A binder for this site on a bacterial glutathione peroxidase must reconcile two kinds of chemistry. The surface, built largely from loops, mixes nonpolar proline, leucine and tryptophan side chains, which favor burial, with acidic groups that are costly to remove from water unless they find a polar partner.

The target sequence is: MSDSESPVVLTGTMNRLNGSPQDLGEFLGNVTLVVNTASKCGLTPQFEGLQAIYSQKKEEGFTVLGFPANDFMEQEPGSTDEIAEFCQINYGVEFPMFEKTTVVGEEANPLFASLADLSEQPEWNFAKYLIDRDGRLVAKFPAPMNPDDEELVTAIEEALSA

The starting design, a helical minibinder of 82 residues, is: MLNKQEQMILRVYSKWTIKDRKQFVKEILAEIKEPKKILARIEKNLGTARAKKRAREFKALIEYGEASVKMLRAMIKAGIEQ

In silico complex, binder last:
């Protein structure tokens, strides 16, 4: 069940935090870490680690795509401007962030619906999905796993080398 | 000795005011009540690999929150402020 039969999940258009439409296909060629985020969550310090690994590996063709979601305890109540300000001021986030969206259940956006079908939906804020350069899901990593965890970093490095 | 997670928690929260840390302790304690309820329900019926996996995930989530509260309280007590 190898690469040519796996669906490409980086398809369609979603809006960035600034409202600009973003074709997800433009991220093909990168190893991509897709993360559902929240600004009012106990796991929010993970933004620091996400920014760090993005900065360290972006020149190797790595990116992080952050998807703010209010699905878990309504922990992303803010407007898009408030979310952007929070991430930039508190963590210096430079990786792409998207408009607030639904990531679980029947109303999940198409990207997260595909990820749920291929693996499982997010269990909480900061679930992580590693996507290879062809836009295919490699693995899901659990919410409490920090971005500098050796298992995650190794998986990213292996995907970059493939 | 602080593990990698604890080091990250310390770096992030050391930049916060004492007021913000106190508020966040309350928020984390409120937040982890739901995962605790979920875990308790899962633990009544651990008959599948799926249920066991979910139990581990929620346990780790709760432990993360508890570690954050412990660190925030220690920093509040020490009077650490940016």
């Amino acid at each position: 069940m190898s690469d040519s039969e796996s669906p490409v999940v980086l398809t369609g258009t979603m809006n960035r935090l600034n409202g600009s439409p973003q074709d997800l296909g433009e991220f093909l060629g990168n190893v991509t870490l897709v993360v559902n985020t929240a600004s009012k969550c106990g796991l929010t310090p993970q933004f620091e680690g996400l920014q760090a690994i993005y900065s360290q590996k972006k020149e190797e063709g790595f990116t992080v795509l952050g998807f703010p979601a209010n699905d878990f305890m309504e922990q992303e109540p803010g407007s898009t401007d408030e979310i952007a300000e929070f991430c930039q001021i508190n963590y210096g986030v430079e990786f792409p962030m998207f408009e607030k969206t639904t990531v679980v259940g029947e109303e999940a956006n198409p990207l997260f619906a595909s990820l749920a079908d291929l693996s499982e939906q997010p269990e909480w804020n900061f679930a992580k999905y590693l996507i290879d350069r062809d836009g295919r899901l490699v693995a899901k990593f659990p919410a409490p796993m920090n971005p500098d965890d050796e298992e995650l970093v190794t998986a990213i490095e292996e995907a970059l080398s493939a | 000795m602080l593990n990698k997670q604890e080091q990250m928690i310390l770096r992030v929260y050391s930049k916060w005011t004492i007021k913000d840390r106190k508020q966040f302790v309350k928020e984390i304690l409120a937040e982890i009540k739901e995962p605790k309820k979920i875990l308790a329900r899962i633990e009544k019926n651990l008959g599948t690999a799926r249920a066991k996996k979910r139990a581990r995930e929620f346990k780790a989530l709760i432990e993360y929150g508890e570690a954050s509260v412990k660190m925030l309280r220690a920093m509040i007590k020490a009077g650490i402020e940016q």

All structures and binding effects described here are computed, not measured. Each mutant is compared with its parent, the best design up to that point.

The first mutant, F58D, alters a helix 3 phenylalanine that only grazes the target's Glu123 and Trp124. The binder is now predicted to bind less readily. No reliable pose emerges, but an aspartate near Glu123 could plausibly be repelled.

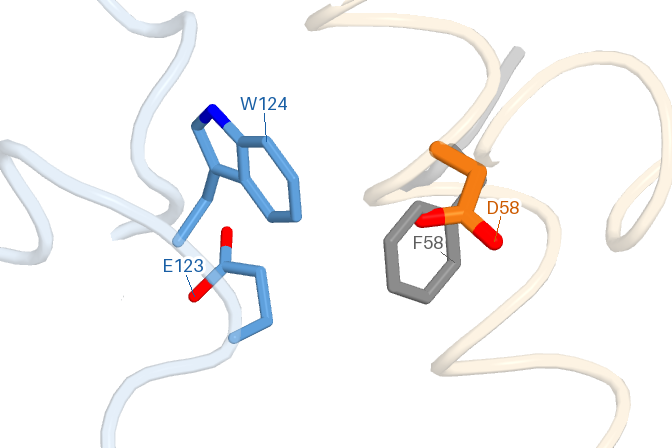
F58D laid onto the parent's pose near target Glu123 and Trp124, with the old side chain gray, the new one orange and target residues blue. Dashes in these pictures mark polar contacts in a single prediction; the text goes by what most predictions agree on, which may be fewer bonds.

E57P replaces a helix 3 glutamate lying close to the like charges of target Glu120 and Glu123. A loss in affinity relative to the parent is expected. The mutant cannot be placed with confidence; proline probably disturbs the helix by more than any relief of repulsion repays.

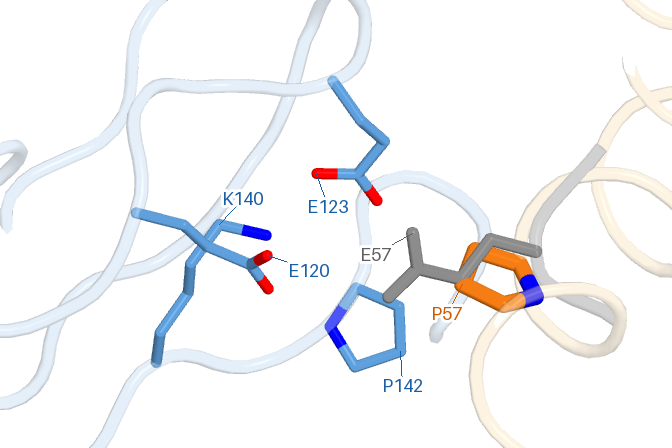
E57P with target Glu120, Glu123, Lys140 and Pro142.

E31D shortens a helix 2 glutamate that rests against target Cys41 and Gln75 and hydrogen-bonds to Trp124 and the Gly42 backbone. Modelled binding is essentially unaltered, and the parent is kept. Asp31 scarcely reaches those partners, so the contacts do not explain this tolerance.

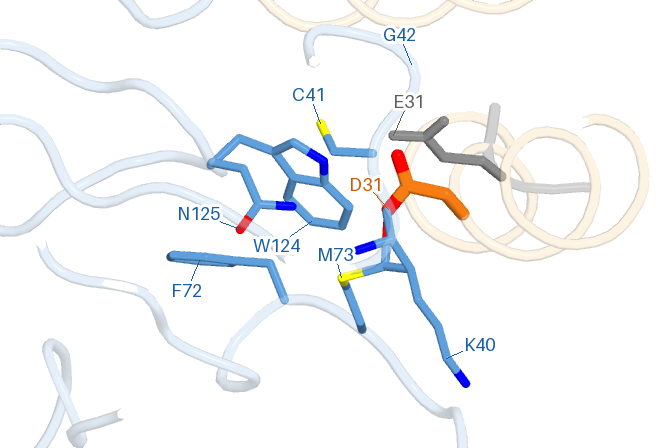
E31D among target Cys41, Gly42, Met73 and Trp124.

R11N replaces the helix 1 arginine that forms a salt bridge with target Glu48. This mutant is predicted to bind less readily. Its pose is uncertain, but a short, neutral asparagine cannot form the ion pair, which is the likely cost.

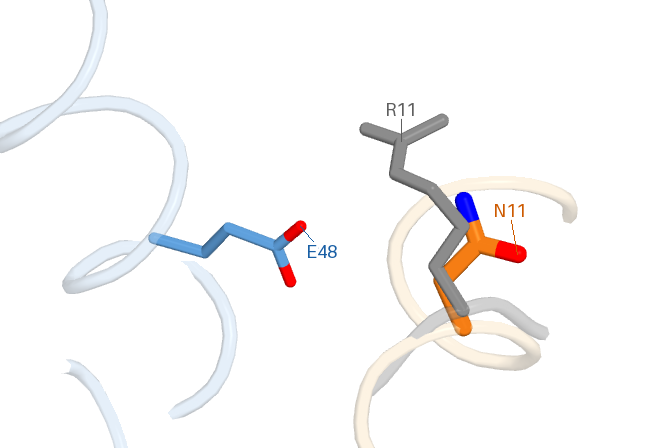
R11N beside target Glu48.

M8R, R54K and S68A are made together. In the parent, Met8 lies against target Pro45 and Gln46, Arg54 has no steady partner, and Ser68 brushes target Gly42. Computed affinity falls, and no dependable pose is found. Placing a charge against Pro45 may be responsible, although the changes cannot be separated.

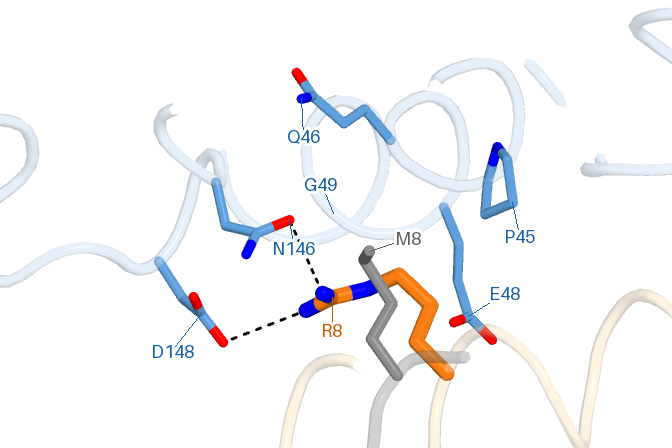
M8R near target Pro45, Gln46 and Glu48.

K53R, E57L and Y64N all fall in helix 3. Lys53 pairs with target Glu120 near Lys140, Glu57 faces the target's glutamates, and Tyr64 covers target Gly42, Leu43 and Pro144 while hydrogen-bonding to Asn146. The model indicates impaired binding, without a settled pose. Loss of the aromatic ring is a reasonable suspect, but is not tested alone.

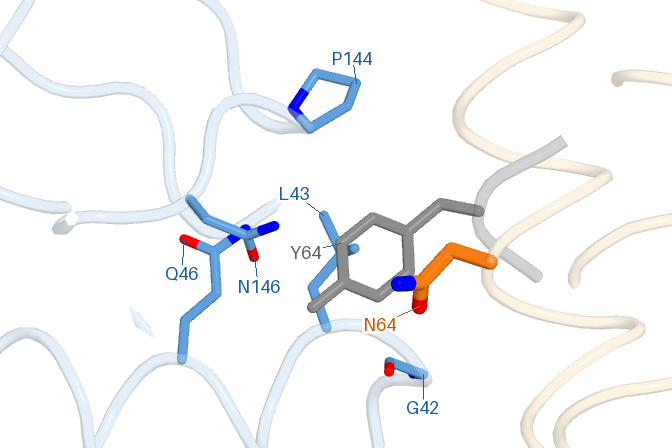
Y64N with target Gly42, Leu43, Pro144 and Asn146.

Y13F removes the hydroxyl from a helix 1 tyrosine that sits against target Pro45. The binder is expected to engage the target less readily. With no trustworthy pose, the cause is unclear, since phenylalanine retains the ring.

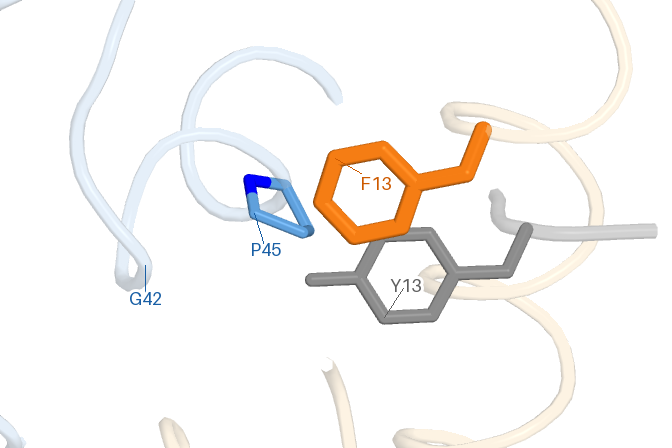
Y13F beside target Gly42 and Pro45.

L61I exchanges a helix 3 leucine, in contact with target Leu43 and Trp124, for its isomer. A large gain in affinity is predicted, and this mutant becomes the parent. Ile61 keeps Trp124 and meets Pro144 in place of Leu43, while binder Tyr64 adds packing against target Gln46 and Asn146. As size is conserved, branching nearer the backbone seems to fit this nonpolar patch better.

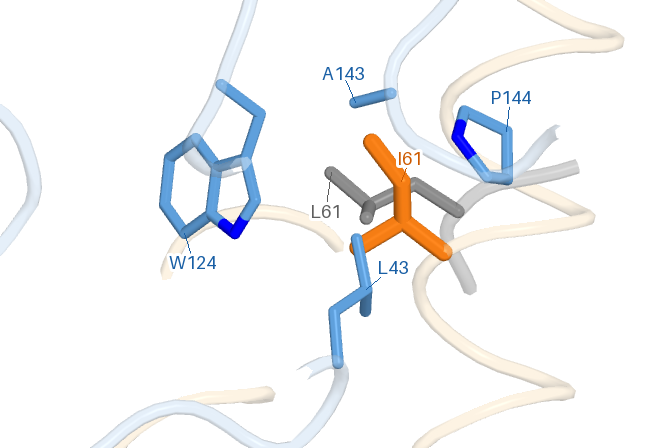
L61I with target Leu43, Trp124, Ala143 and Pro144.

The next mutant combines E27R, K53E and I61M. Glu27 and Lys53 form salt bridges with target Lys40 and Glu120, respectively, and Ile61 touches target Trp124 and Pro144. Modelled binding is severely impaired, and no pose is convincing. Both charge reversals would turn attraction into repulsion, though the flexible methionine may also contribute.

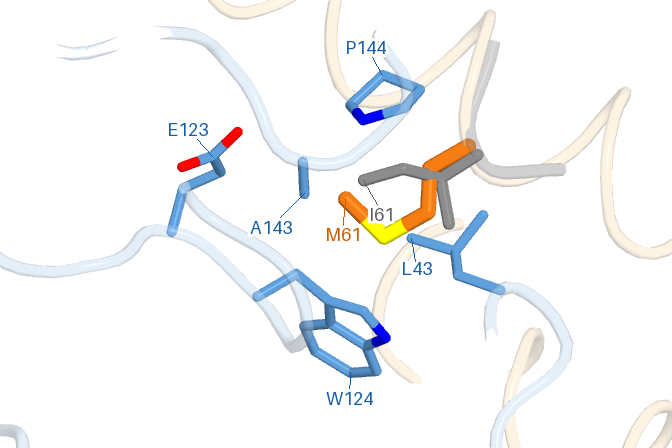
I61M near target Leu43, Trp124 and Pro144.

G65L adds a side chain at a helix 3 position that has no lasting contact with the target. The binder is now predicted to bind far more readily, and the change is carried forward. Leu65 settles against target Gly42 and Leu43, and binder Phe24 gains contact with target Gly42 and Thr44. Leucine probably fills vacant space, and may also steady the helix.

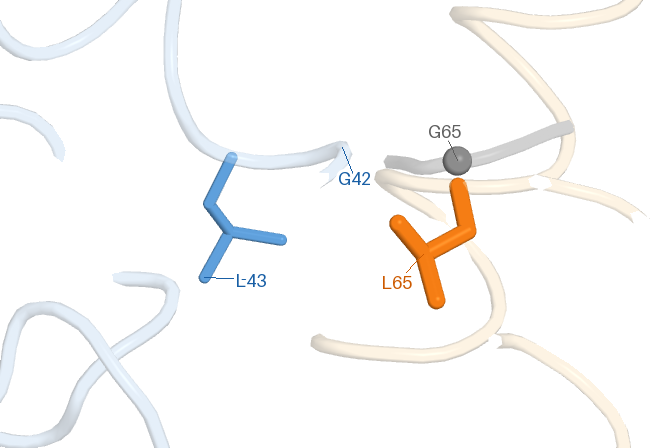
G65L beside target Gly42 and Leu43.

V12I enlarges a helix 1 valine nestled among target Pro45, Glu48 and Tyr91. A large loss in affinity is computed, so valine stays. Ile12 keeps the same neighbors, but binder Phe24 loses target Lys40 and Thr44, binder Arg50 loses its salt bridge to target Glu123, and binder Glu57 nears the target's glutamates. The extra bulk may shift this particular parent on the target; the local contacts offer no explanation.

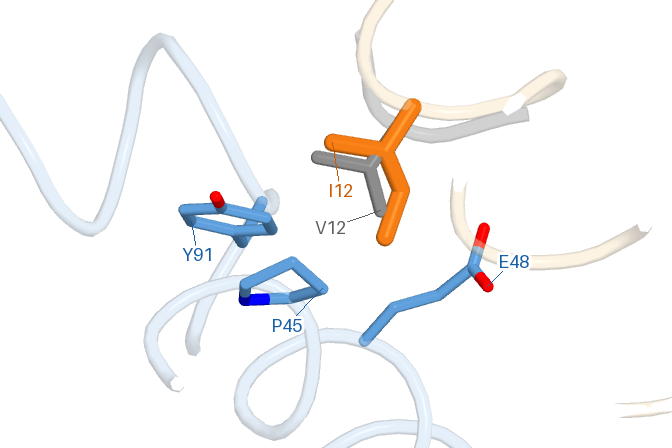
V12I among target Pro45, Glu48 and Tyr91.

W16Y, R21K and P35V are introduced together. Trp16, in a loop, skims target Phe86, Asn90 and Tyr91; in helix 2, Arg21 has no steady partner and Pro35 leans on target Trp124. The model indicates improved binding, and all three changes pass into the parent. Tyr16 hydrogen-bonds to Asn90, Lys21 remains unengaged, and Val35 retains Trp124. Binder Ile38 also reaches that tryptophan and binder Glu31 meets target Met73, while binder Phe24 gives up several contacts. Either the new hydrogen bond or fuller coverage of the tryptophan could account for the gain.

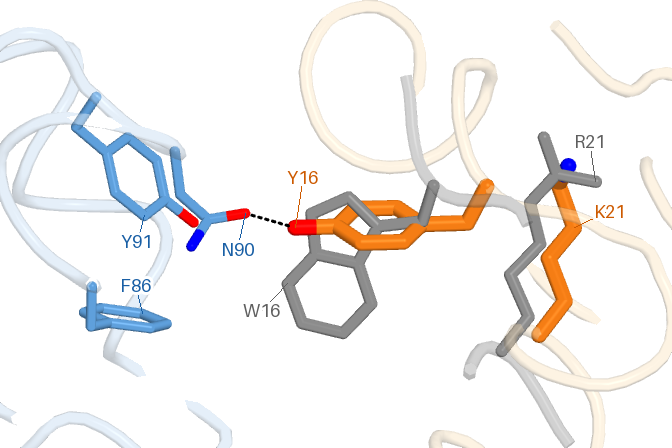
W16Y and R21K, with target Phe86, Asn90 and Tyr91.

V35P reverts just the valine that rests on target Trp124. The binder is predicted to bind less readily, so Val35 is retained. Proline still touches the tryptophan, as binder Glu34 now does, but binder Glu31 and Ile38 no longer pack against it, and binder Gln5 loses a hydrogen bond to target Asn146. Valine thus appears to contribute in its own right, perhaps through a more regular helix 2.

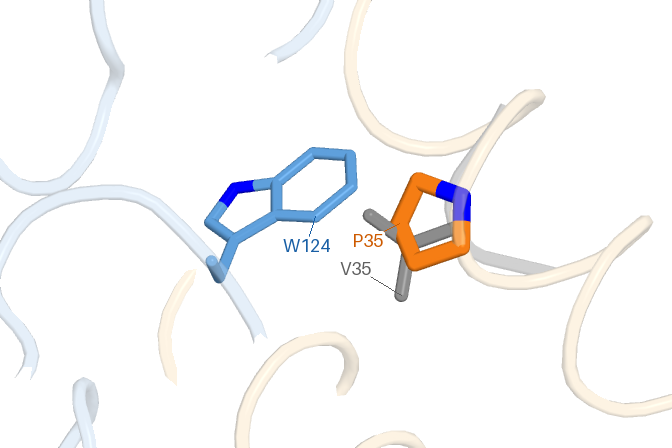
V35P beside target Trp124.

A30E replaces a helix 2 alanine in marginal contact with target Met73. Affinity is expected to be about level with that of the parent, which is kept. Glu30 is just as peripheral, and its charge presumably stays in water.

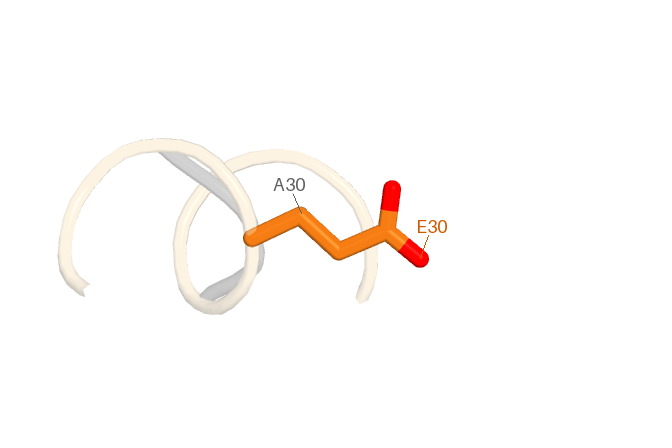
A30E, with no target residue close enough to be drawn.

V12I is made again, now alongside Tyr16, Lys21 and Val35, with the valine still contacting target Pro45, Glu48 and Tyr91. Modelled binding is essentially unaltered, and the change is not adopted. Ile12 holds the same partners, with no shifts in contact elsewhere, suggesting that its earlier penalty depends on the surrounding design.

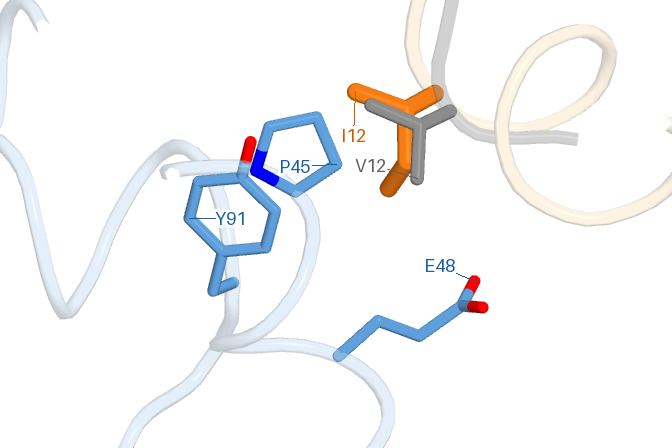
V12I with target Pro45, Glu48 and Tyr91.

The best design overall carries W16Y, R21K, P35V, L61I and G65L. Its interface is confidently modelled, and it is predicted to bind far better than the starting design.

Its sequence is: MLNKQEQMILRVYSKYTIKDKKQFVKEILAEIKEVKKILARIEKNLGTARAKKRAREFKAIIEYLEASVKMLRAMIKAGIEQ

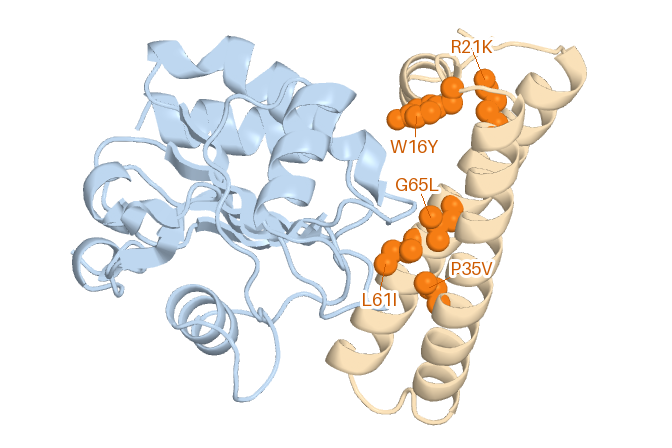
The final complex, with the target pale blue, the binder pale orange and side chains that differ from the start as orange spheres.

Above all, the predictions favor well-shaped nonpolar side chains over the target's Gly42, Leu43, Trp124 and Pro144. The binder supplies these through Ile61 and Leu65, supported by Val35, Ile38 and Tyr64. On helix 1, Met8, Val12 and Tyr13 cover target Pro45, with tyrosine preferred to phenylalanine at position 13 and nothing gained from isoleucine at position 12.

Around this core, the favored design sets positive charges against the target's acids: Arg11 against Glu48, and Arg50, Lys53 and Arg54 against the Glu120 and Glu123 pair. Binder Tyr16 and Glu31 add hydrogen bonds, although position 31 also accepts aspartate. The predictions disfavor proline at helical positions 35 and 57, aspartate at position 58 and loss of the Arg11 charge. On the weaker evidence of combined changes, they also argue against charging position 8, removing the Tyr64 ring or reversing the charges at positions 27 and 53.